Designing a nanobody against an archaeal PRC-barrel protein

A tryptophan on one of the target's strands is the most distinctive residue of this site, with methionine, valine and isoleucine side chains nearby. The target is an archaeal PRC-barrel domain-containing protein, possibly just one domain of it, and the binder is a 123-residue nanobody. All structures here are predictions, and each binding outcome is computed from the modelled interface, not measured.

Target sequence: MVTVSKINGMKVITSDAYTLGEIDGVRMDPNAWKITHLQIDLMEDAIRDLAYKKPLLGSVRICVPVDIVNMFGDVITLKTSLQQLRDSPVCSNKKSDK

Starting nanobody: QVQLVESGGGLVQAGGSLRLSCAASGRTSSILFMGWFRQAPGKERESVAAIDIGEGDTHYADSVKGRFTISRDNSKNTVYLQMNSLKPEDTAVYYCAAAALVLGSGGIFKAYWGQGTQVTVSS

A model of the two together, with the target as the first chain:
Amino acid sequence: MVTVSKINGMKVITSDAYTLGEIDGVRMDPNAWKITHLQIDLMEDAIRDLAYKKPLLGSVRICVPVDIVNMFGDVITLKTSLQQLRDSPVCSNKKSDK
Amino acid sequence: QVQLVESGGGLVQAGGSLRLSCAASGRTSSILFMGWFRQAPGKERESVAAIDIGEGDTHYADSVKGRFTISRDNSKNTVYLQMNSLKPEDTAVYYCAAAALVLGSGGIFKAYWGQGTQVTVSS
């Protein structure tokens, strides 16, 4: 049986097999009642490679639209590569360079 | 797969209070969010309140902030809407909603809706 806590902590992997980080929540549009994005707590390498500033304490969270998810399994895979994410807008609640 | 049953509606005088309940049953383990919508006659359905089942974070429409409180009972898969300082403008059918993860390719999420409960606030 799958719970909300089970999706948190799942690893997220790009189409080119790059490990981004782990699920750290979801975003929902309360007016449309739709889940729109997955929130991902980035690993250190991903923070650097996606050109975010690494905070002194804590982490960088991004979100990706649910329509780019390829598969839910033992991990979550995306339809997009690391470079495509770098070139695409993401939800930037915690992105250091606005 | 997920059924939602609202209760607690009724007639109340302006300034009064009501507490709505929504019990979820079926395959409830995948529910991520629950919430309340309302629809008054001749109007579009509007969001009232929502809660993240896991983290407990809440959201409210501006028209109900400070008067309504959404909460949850994780042991029963039940959410509540405490409605205080009710106004005639709050008169509507109130619907419970759930947003759940449907596991599979593409990361599908699905919405579920209750049948609704009438709230009538007399002036």
């Amino acid at each position: 049986m799958v719970t909300v806590s089970k999706i948190n902590g799942m690893k997220v992997i790009t189409s080119d097999a790059y490990t981004l980080g782990e699920i750290d929540g979801v975003r929902m549009d309360p007016n449309a009642w739709k889940i729109t994005h997955l929130q991902i707590d980035l690993m250190e390498d991903a923070i650097r490679d996606l050109a975010y500033k690494k905070p002194l304490l804590g982490s960088v969270r991004i979100c990706v639209p649910v329509d780019i998810v390829n598969m839910f399994g033992d991990v979550i895979t995306l339809k997009t590569s690391l470079q495509q994410l770098r070139d695409s807008p993401v939800c930037s609640n915690k992105k250091s360079d606005k | 797969q997920v059924q939602l049953v609202e209760s607690g509606g009724g007639l109340v005088q302006a300034g009064g209070s009501l507490r709505l309940s929504c019990a979820a049953s079926g395959r409830t383990s995948s529910i991520l969010f629950m919430g309340w919508f309302r629809q008054a006659p001749g109007k579009e359905r509007e969001s009232v309140a929502a809660i993240d089942i896991g983290e407990g974070d809440t959201h409210y429409a501006d028209s109900v902030k400070g008067r309504f409180t959404i909460s949850r009972d994780n042991s029963k898969n039940t959410v509540y809407l405490q409605m205080n300082s009710l106004k005639p403008e709050d008169t509507a059918v109130y619907y419970c909603a759930a947003a759940a993860l449907v596991l599979g390719s593409g990361g599908i999420f699905k919405a579920y809706w209750g049948q609704g409960t009438q709230v009538t606030v007399s002036s």

Numbering is sequential along each chain, not an antibody scheme. At the start, the target's Trp33 is surrounded by the binder's Phe33, Phe37, Ala50, Ala97, Ala99 and Trp113, while CDR3 extends toward the target's Phe72. All mutations are in the binder, and each candidate is made from and compared with the incumbent, the best design so far.

The first candidate combines Ala97→Met and Gly104→Leu in CDR3. Ala97 rests against the target's Trp33, and Gly104 grazes its Phe72. Predicted binding is weaker, and the starting design stays. No reliable binding mode emerges, so crowding by either larger side chain is only a guess.

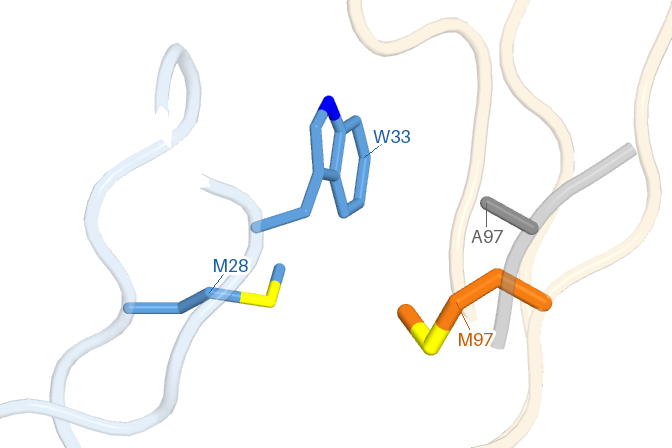
Ala97→Met beside target Met28 and Trp33, with the old side chain gray, the new one orange and target residues blue. Throughout, dashed lines are the polar contacts of just the one model drawn; a bond that most other predictions lack is treated as absent in the text.

Next come Leu101→Phe and Leu103→Arg. Leu101 lies against the target's Phe72, while Leu103 has no consistent partner. The pair is predicted to be advantageous and becomes the incumbent. Phe101 keeps the Phe72 contact, Arg103 hydrogen-bonds to the backbone of target Gly73, and the binder's Phe109 gains target Ile7. Aromatic packing and the new polar anchor may both contribute.

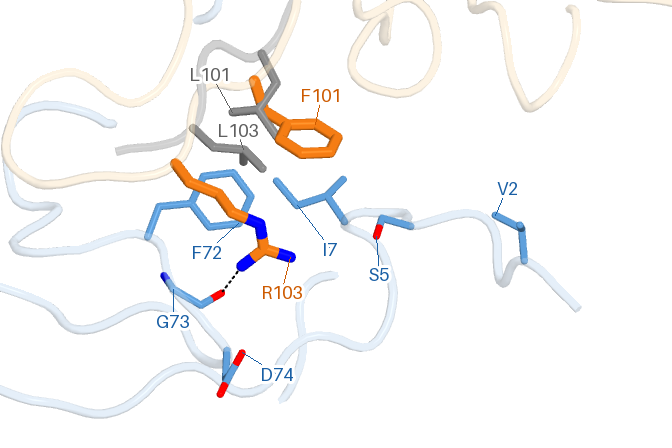
Leu101→Phe and Leu103→Arg with target Ser5, Ile7, Phe72, Gly73 and Asp74.

Phe101→Leu is then paired with Gly104→Leu. Phe101 contacts the target's Phe72, with which Gly104 now shares a backbone hydrogen bond. The candidate is inferior by the score. Leu101 still meets Phe72, but Leu104 only brushes target Asn70, and the binder's bonds from Arg103 to Gly73 and Ser47 to Pro30 disappear, as does the Ile7 contact. The loop probably sits less snugly.

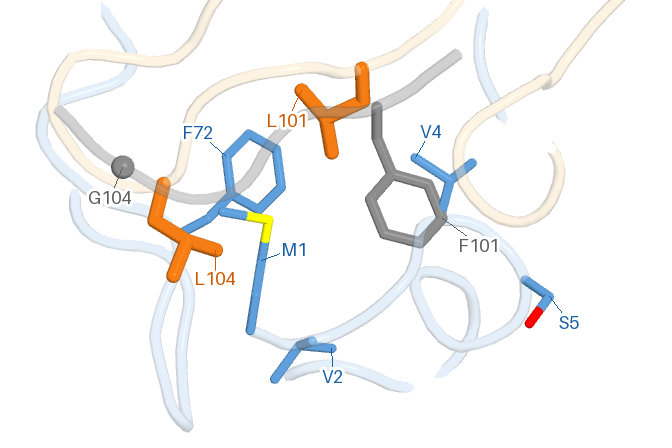
Phe101→Leu and Gly104→Leu with target Val2, Val4, Ser5 and Phe72.

Ala97→Gly and Gly104→Ser alter the residues touching target Trp33 and the Phe72 backbone, respectively. The predicted effect is strongly negative, and the complex cannot be modelled with confidence. Losing the methyl beside the tryptophan could matter, as could restricting the backbone at 104.

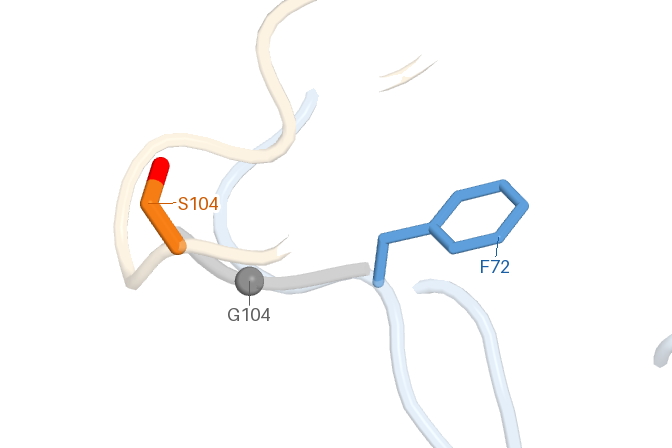
Gly104→Ser beside target Phe72.

Another candidate joins Gly104→Ser to Ser105→Arg, replacing the glycine bonded to target Phe72 and a serine that skims Asn70 and Met71. Predicted binding is weaker. Ser104 has no lasting contact, and Arg105 only grazes Asn70. Glycine can adopt backbone angles that other residues resist, which may be what the lost hydrogen bond requires.

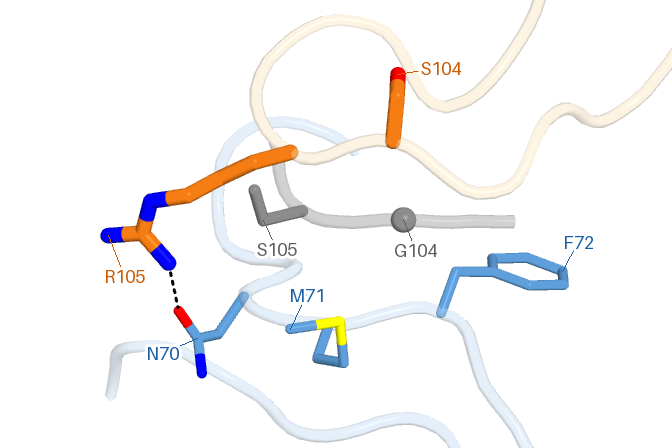
Gly104→Ser and Ser105→Arg with target Asn70, Met71 and Phe72.

Glu55→Asp in CDR2 also comes with Gly104→Ser. Glu55 makes only glancing contact with the target's Asn8, while Gly104 holds the Phe72 backbone. This is predicted to be severely damaging, with no dependable pose. Suspicion falls on position 104 again, though the contacts do not explain the size of the drop.

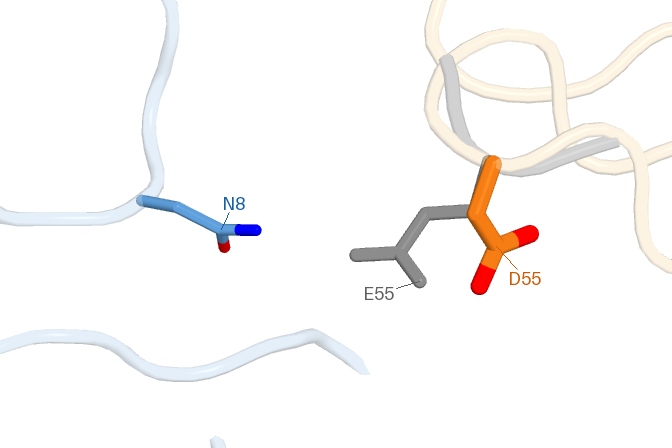
Glu55→Asp near target Asn8, with the variant laid onto the earlier design's pose.

Ile108→Val and Phe109→Leu shorten two CDR3 side chains. Ile108 covers target Val69 and Phe72, and Phe109 sits among Ile7, Ile35, Leu38 and Val66. The candidate is far inferior by the score and has no trustworthy placement. The smaller pair may leave this hydrophobic patch underfilled.

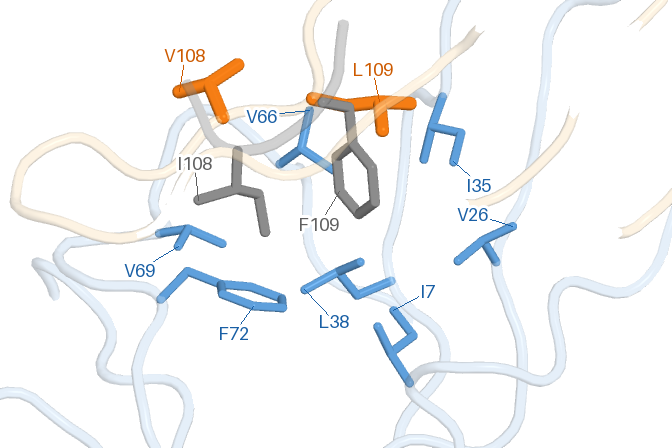
Ile108→Val and Phe109→Leu with target Ile7, Ile35, Leu38, Val66, Val69 and Phe72.

Arg103→Lys and Ile108→Tyr change the residue bonded to target Gly73 and the one covering Val69 and Phe72. They are predicted to be tolerated, scoring about level, so the incumbent stays. Lys103 leans on Phe72 without the Gly73 bond. Tyr108 retains the packing and bonds to the backbone of target Asn70, while the binder's Gly106 loses its bond there. Gains and losses seem to cancel.

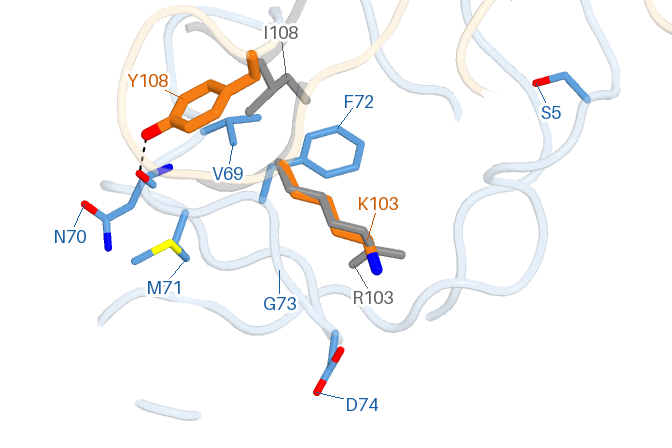
Arg103→Lys and Ile108→Tyr with target Val69, Asn70, Phe72 and Gly73.

Gly35→Ser and Ala111→Pro affect two small residues at the fringe of the target's Trp33. Predicted binding is much weaker, and no clear pose is found. Serine may intrude on the tryptophan's space, or proline may distort the base of CDR3.

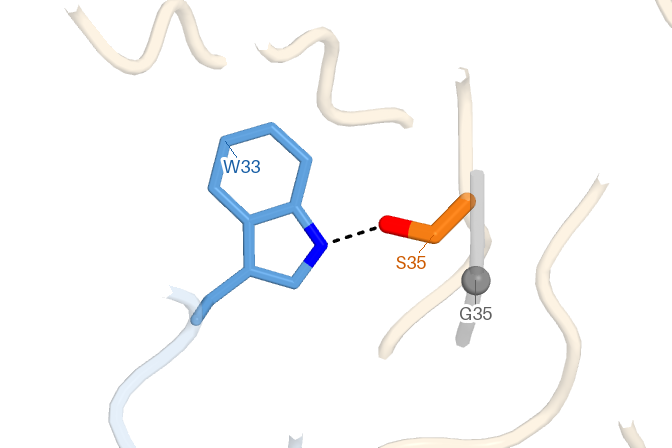
Gly35→Ser beside target Trp33.

Ser29→Asp in CDR1 arrives with Ser105→Gly. The serines lightly touch target Ser5 and the Asn70–Met71 stretch, respectively. The predicted effect is positive, and both mutations are carried forward. Asp29 grazes the target's Lys6, Gly105 keeps the same faint contacts, and the binder's Gly106 loses its bond to Asn70. Charge attraction or loop freedom might help, but the contacts offer no clear explanation.

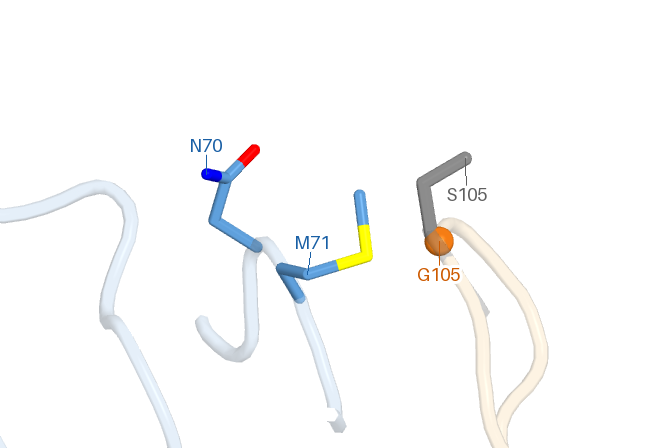
Ser105→Gly near target Asn70 and Met71.

With Phe33→Met and Ala98→Gln, the changes reach a CDR1 ring lying across target Val26, Met28, Trp33 and Ile35, and a residue whose backbone bonds to Trp33. The predicted effect is heavily negative, leaving no credible pose. Flexible methionine may be a poor substitute for a flat ring, although the bulkier glutamine could also interfere.

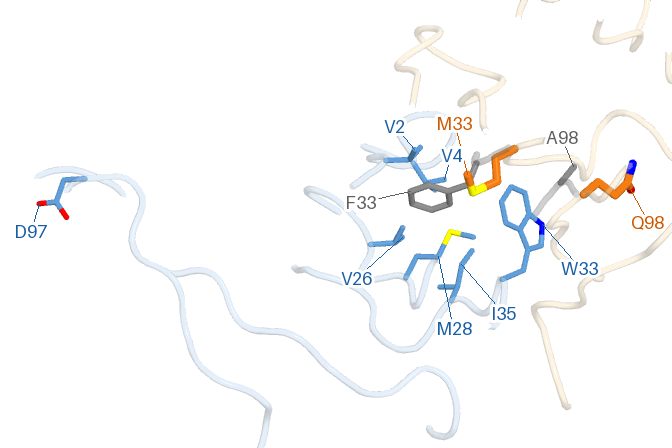
Phe33→Met and Ala98→Gln with target Val26, Met28, Trp33 and Ile35.

Phe101→Leu, Arg103→Leu and Gly105→Pro are tried together. In the incumbent, Phe101 contacts target Lys6, Ile7 and Phe72, Arg103 touches Phe72 and bonds to Gly73, and Gly105 skims Asn70 and Met71. The result is inferior by the score. The binder shifts, the Lys6 contact and Gly73 bond vanish, and Pro105 finds no regular partner. This fits a benefit from the ring and arginine, though proline may share the blame.

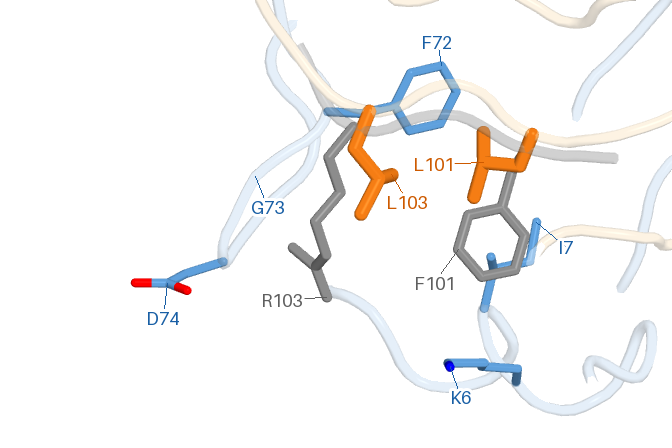
Phe101→Leu and Arg103→Leu with target Lys6, Ile7, Phe72, Gly73 and Asp74.

Gly54→Ser and Ala97→Thr replace a CDR2 glycine brushing target Met1, Thr3 and Val4, and the alanine against Trp33. Predicted binding is essentially unchanged, and neither is adopted here. Ser54 grazes target Ser5, while Thr97 both packs against Trp33 and hydrogen-bonds to it. There appears to be room for a small polar side chain at 97.

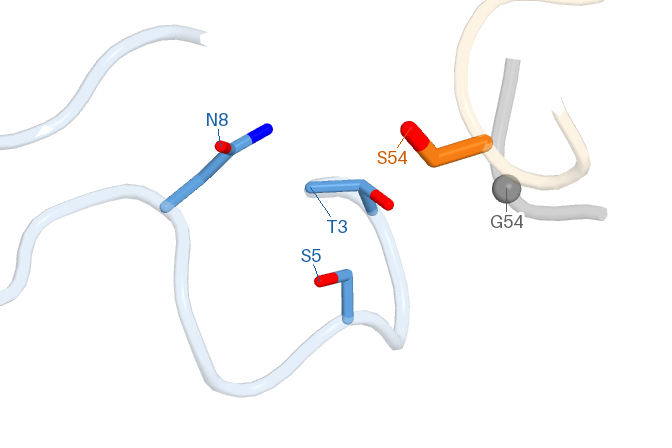
Gly54→Ser near target Thr3, Ser5 and Asn8.

Gly54→Thr and Ala97→Met revisit those positions, by the target's N-terminus and Trp33. This pair is predicted to be highly damaging and yields no convincing complex. Both candidates carrying Met97 have lost their pose, suggesting it is too long, but neither tests it alone.

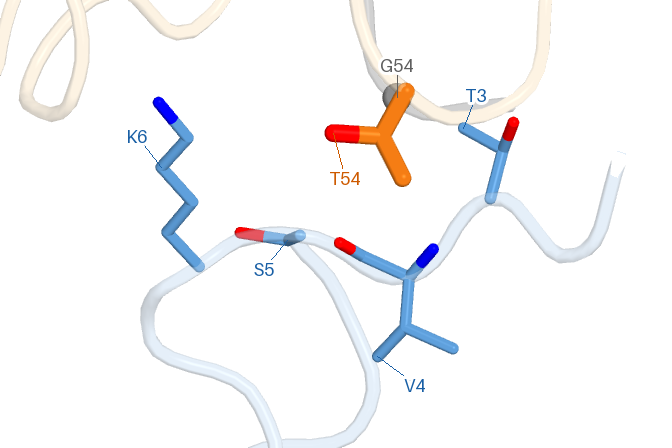
Gly54→Thr near target Thr3, Val4, Ser5 and Lys6, with the variant laid onto the earlier design's pose.

Arg103→Tyr and Phe109→Gly exchange the arginine at target Phe72 and Gly73 and the ring against Ile35, Leu38 and Val66. Predicted binding is far weaker, with the binder's position left uncertain. Glycine would leave the hydrophobic patch bare, and tyrosine may not reproduce arginine's bond.

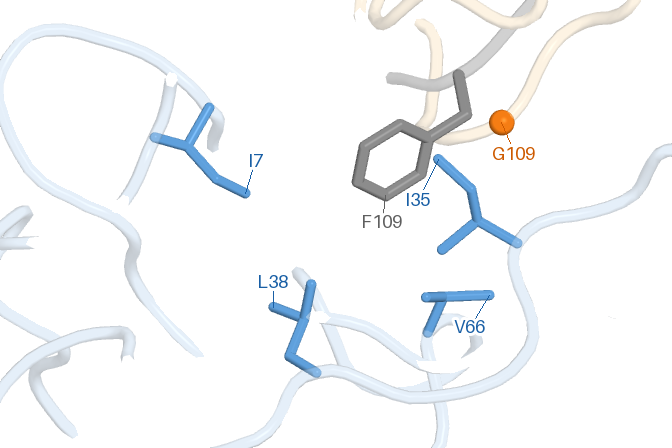
Phe109→Gly with target Ile7, Ile35, Leu38 and Val66.

The next candidate carries Phe33→Trp, Gly54→Glu and Ala97→Gly. Phe33 spans target Val26, Met28, Trp33 and Ile35, Gly54 skims the N-terminus, and Ala97 touches Trp33. It is greatly inferior by the score, and no pose is reliable. An oversized ring, a new charge or a missing methyl could each be responsible.

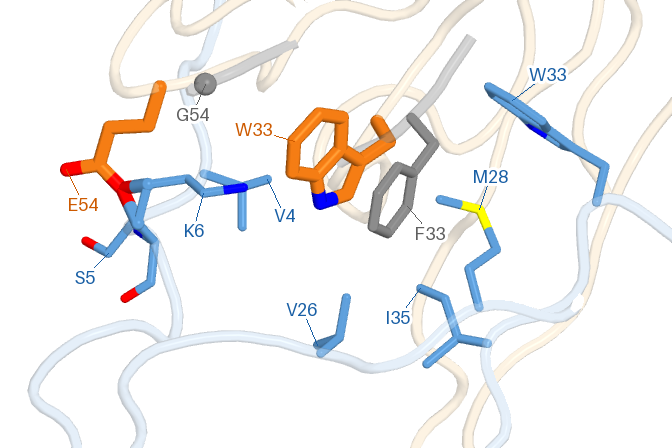
Phe33→Trp and Gly54→Glu with target Val4, Lys6, Val26, Met28, Trp33 and Ile35.

Ser30→Gly, Gly54→Ser and Ala99→Leu follow. Ser30 has no stable contact, Gly54 brushes the target's N-terminus, and Ala99 meets its Trp33 and Ile35. The combination is predicted to be advantageous and becomes the incumbent. Leu99 now reaches target Met28 and Lys34 as well, Gly30 grazes Val4 through Lys6, and Ser54 has no steady partner. As the pose shifts, the binder's Phe101 gains target Met10 and Ser5, including a backbone bond to the latter. The binder gives up Gly104's bond to Phe72, Phe37's contact with Asn31 and Ile108's with Val69. Fuller packing by leucine is a plausible cause, though it is not isolated.

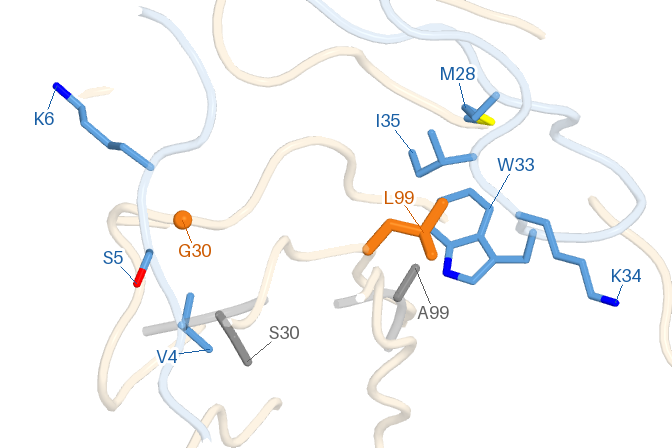
Ala99→Leu and Ser30→Gly with target Val4, Ser5, Lys6, Met28, Trp33, Lys34 and Ile35.

Gly35→Lys and Gly107→Leu add side chains where glycines lightly touch target Trp33 and Phe72, respectively. The predicted effect is sharply negative, with no well-defined complex. As with serine earlier, position 35 may simply lack room, though Leu107 could contribute.

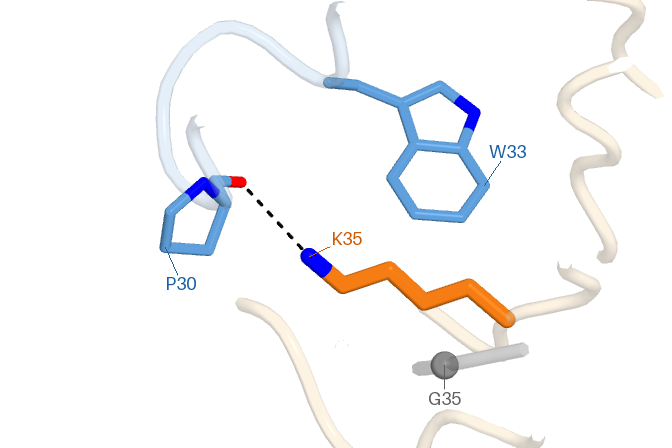
Gly35→Lys near target Pro30 and Trp33.

Thr58→Leu, Gly107→Tyr and Phe109→Leu come as a set. Thr58 has no persistent contact, Gly107 grazes target Phe72, and Phe109 now touches Ile7, Val26, Ile35, Leu38 and Phe72. Predicted binding is weaker, so the incumbent stands. In a shifted pose, Leu58 stays out of contact and Tyr107 gains packing and a backbone bond with Phe72. The binder's Asp29 forms a salt bridge with Lys6, and its Ser54 meets Val4. However, Leu109 retains only Ile35, and the binder's Phe101 and Val102 let go of Ser5 and Val2. The gains apparently cannot offset those losses.

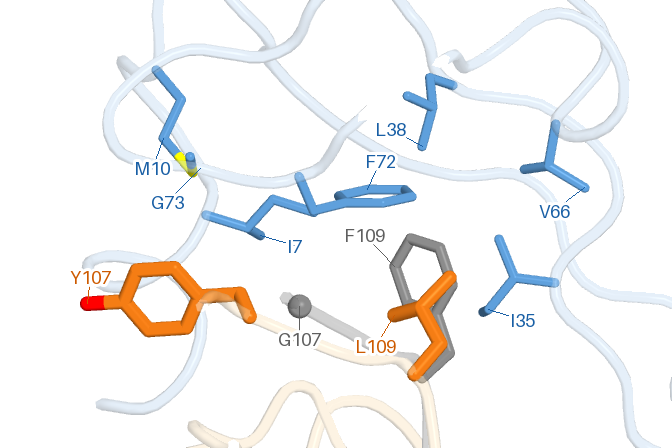
Phe109→Leu and Gly107→Tyr with target Ile7, Met10, Ile35, Leu38, Val66 and Phe72.

The best design overall carries Ser29→Asp, Ser30→Gly, Gly54→Ser, Ala99→Leu, Leu101→Phe, Leu103→Arg and Ser105→Gly. It is far superior to the start by the score, though its predicted interface has only moderate confidence.

Final nanobody: QVQLVESGGGLVQAGGSLRLSCAASGRTDGILFMGWFRQAPGKERESVAAIDISEGDTHYADSVKGRFTISRDNSKNTVYLQMNSLKPEDTAVYYCAALAFVRGGGGIFKAYWGQGTQVTVSS

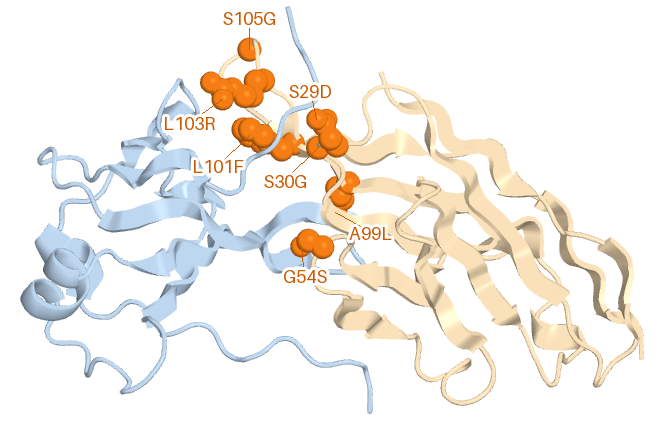
The final complex, with the target pale blue, the binder pale orange and side chains that differ from the start as orange spheres.

The predictions favor a close hydrophobic enclosure for the target's Trp33. On the binder, that means phenylalanine at 33, leucine at 99, glycine at 35 and alanine or threonine at 97, supported by Phe37, Ala50, Trp113 and the backbone bond from Ala98. They also favor two CDR3 rings: Phe109 against target Ile7, Val26, Ile35 and Leu38, and Phe101 against Ile7, Met10 and Phe72. In the final model, the binder's Val102 covers the target's N-terminal residues, while Arg103 bonds to the Thr3 and Gly73 backbones and forms a salt bridge with Asp74.

The changes to avoid, by these predictions, are shrinking either CDR3 ring, replacing Phe33, putting methionine or glycine at 97, and adding side chains at 35 or 104. Every candidate changed several residues, so these preferences are inferences, best supported where a pattern repeats, as at 104 and 109.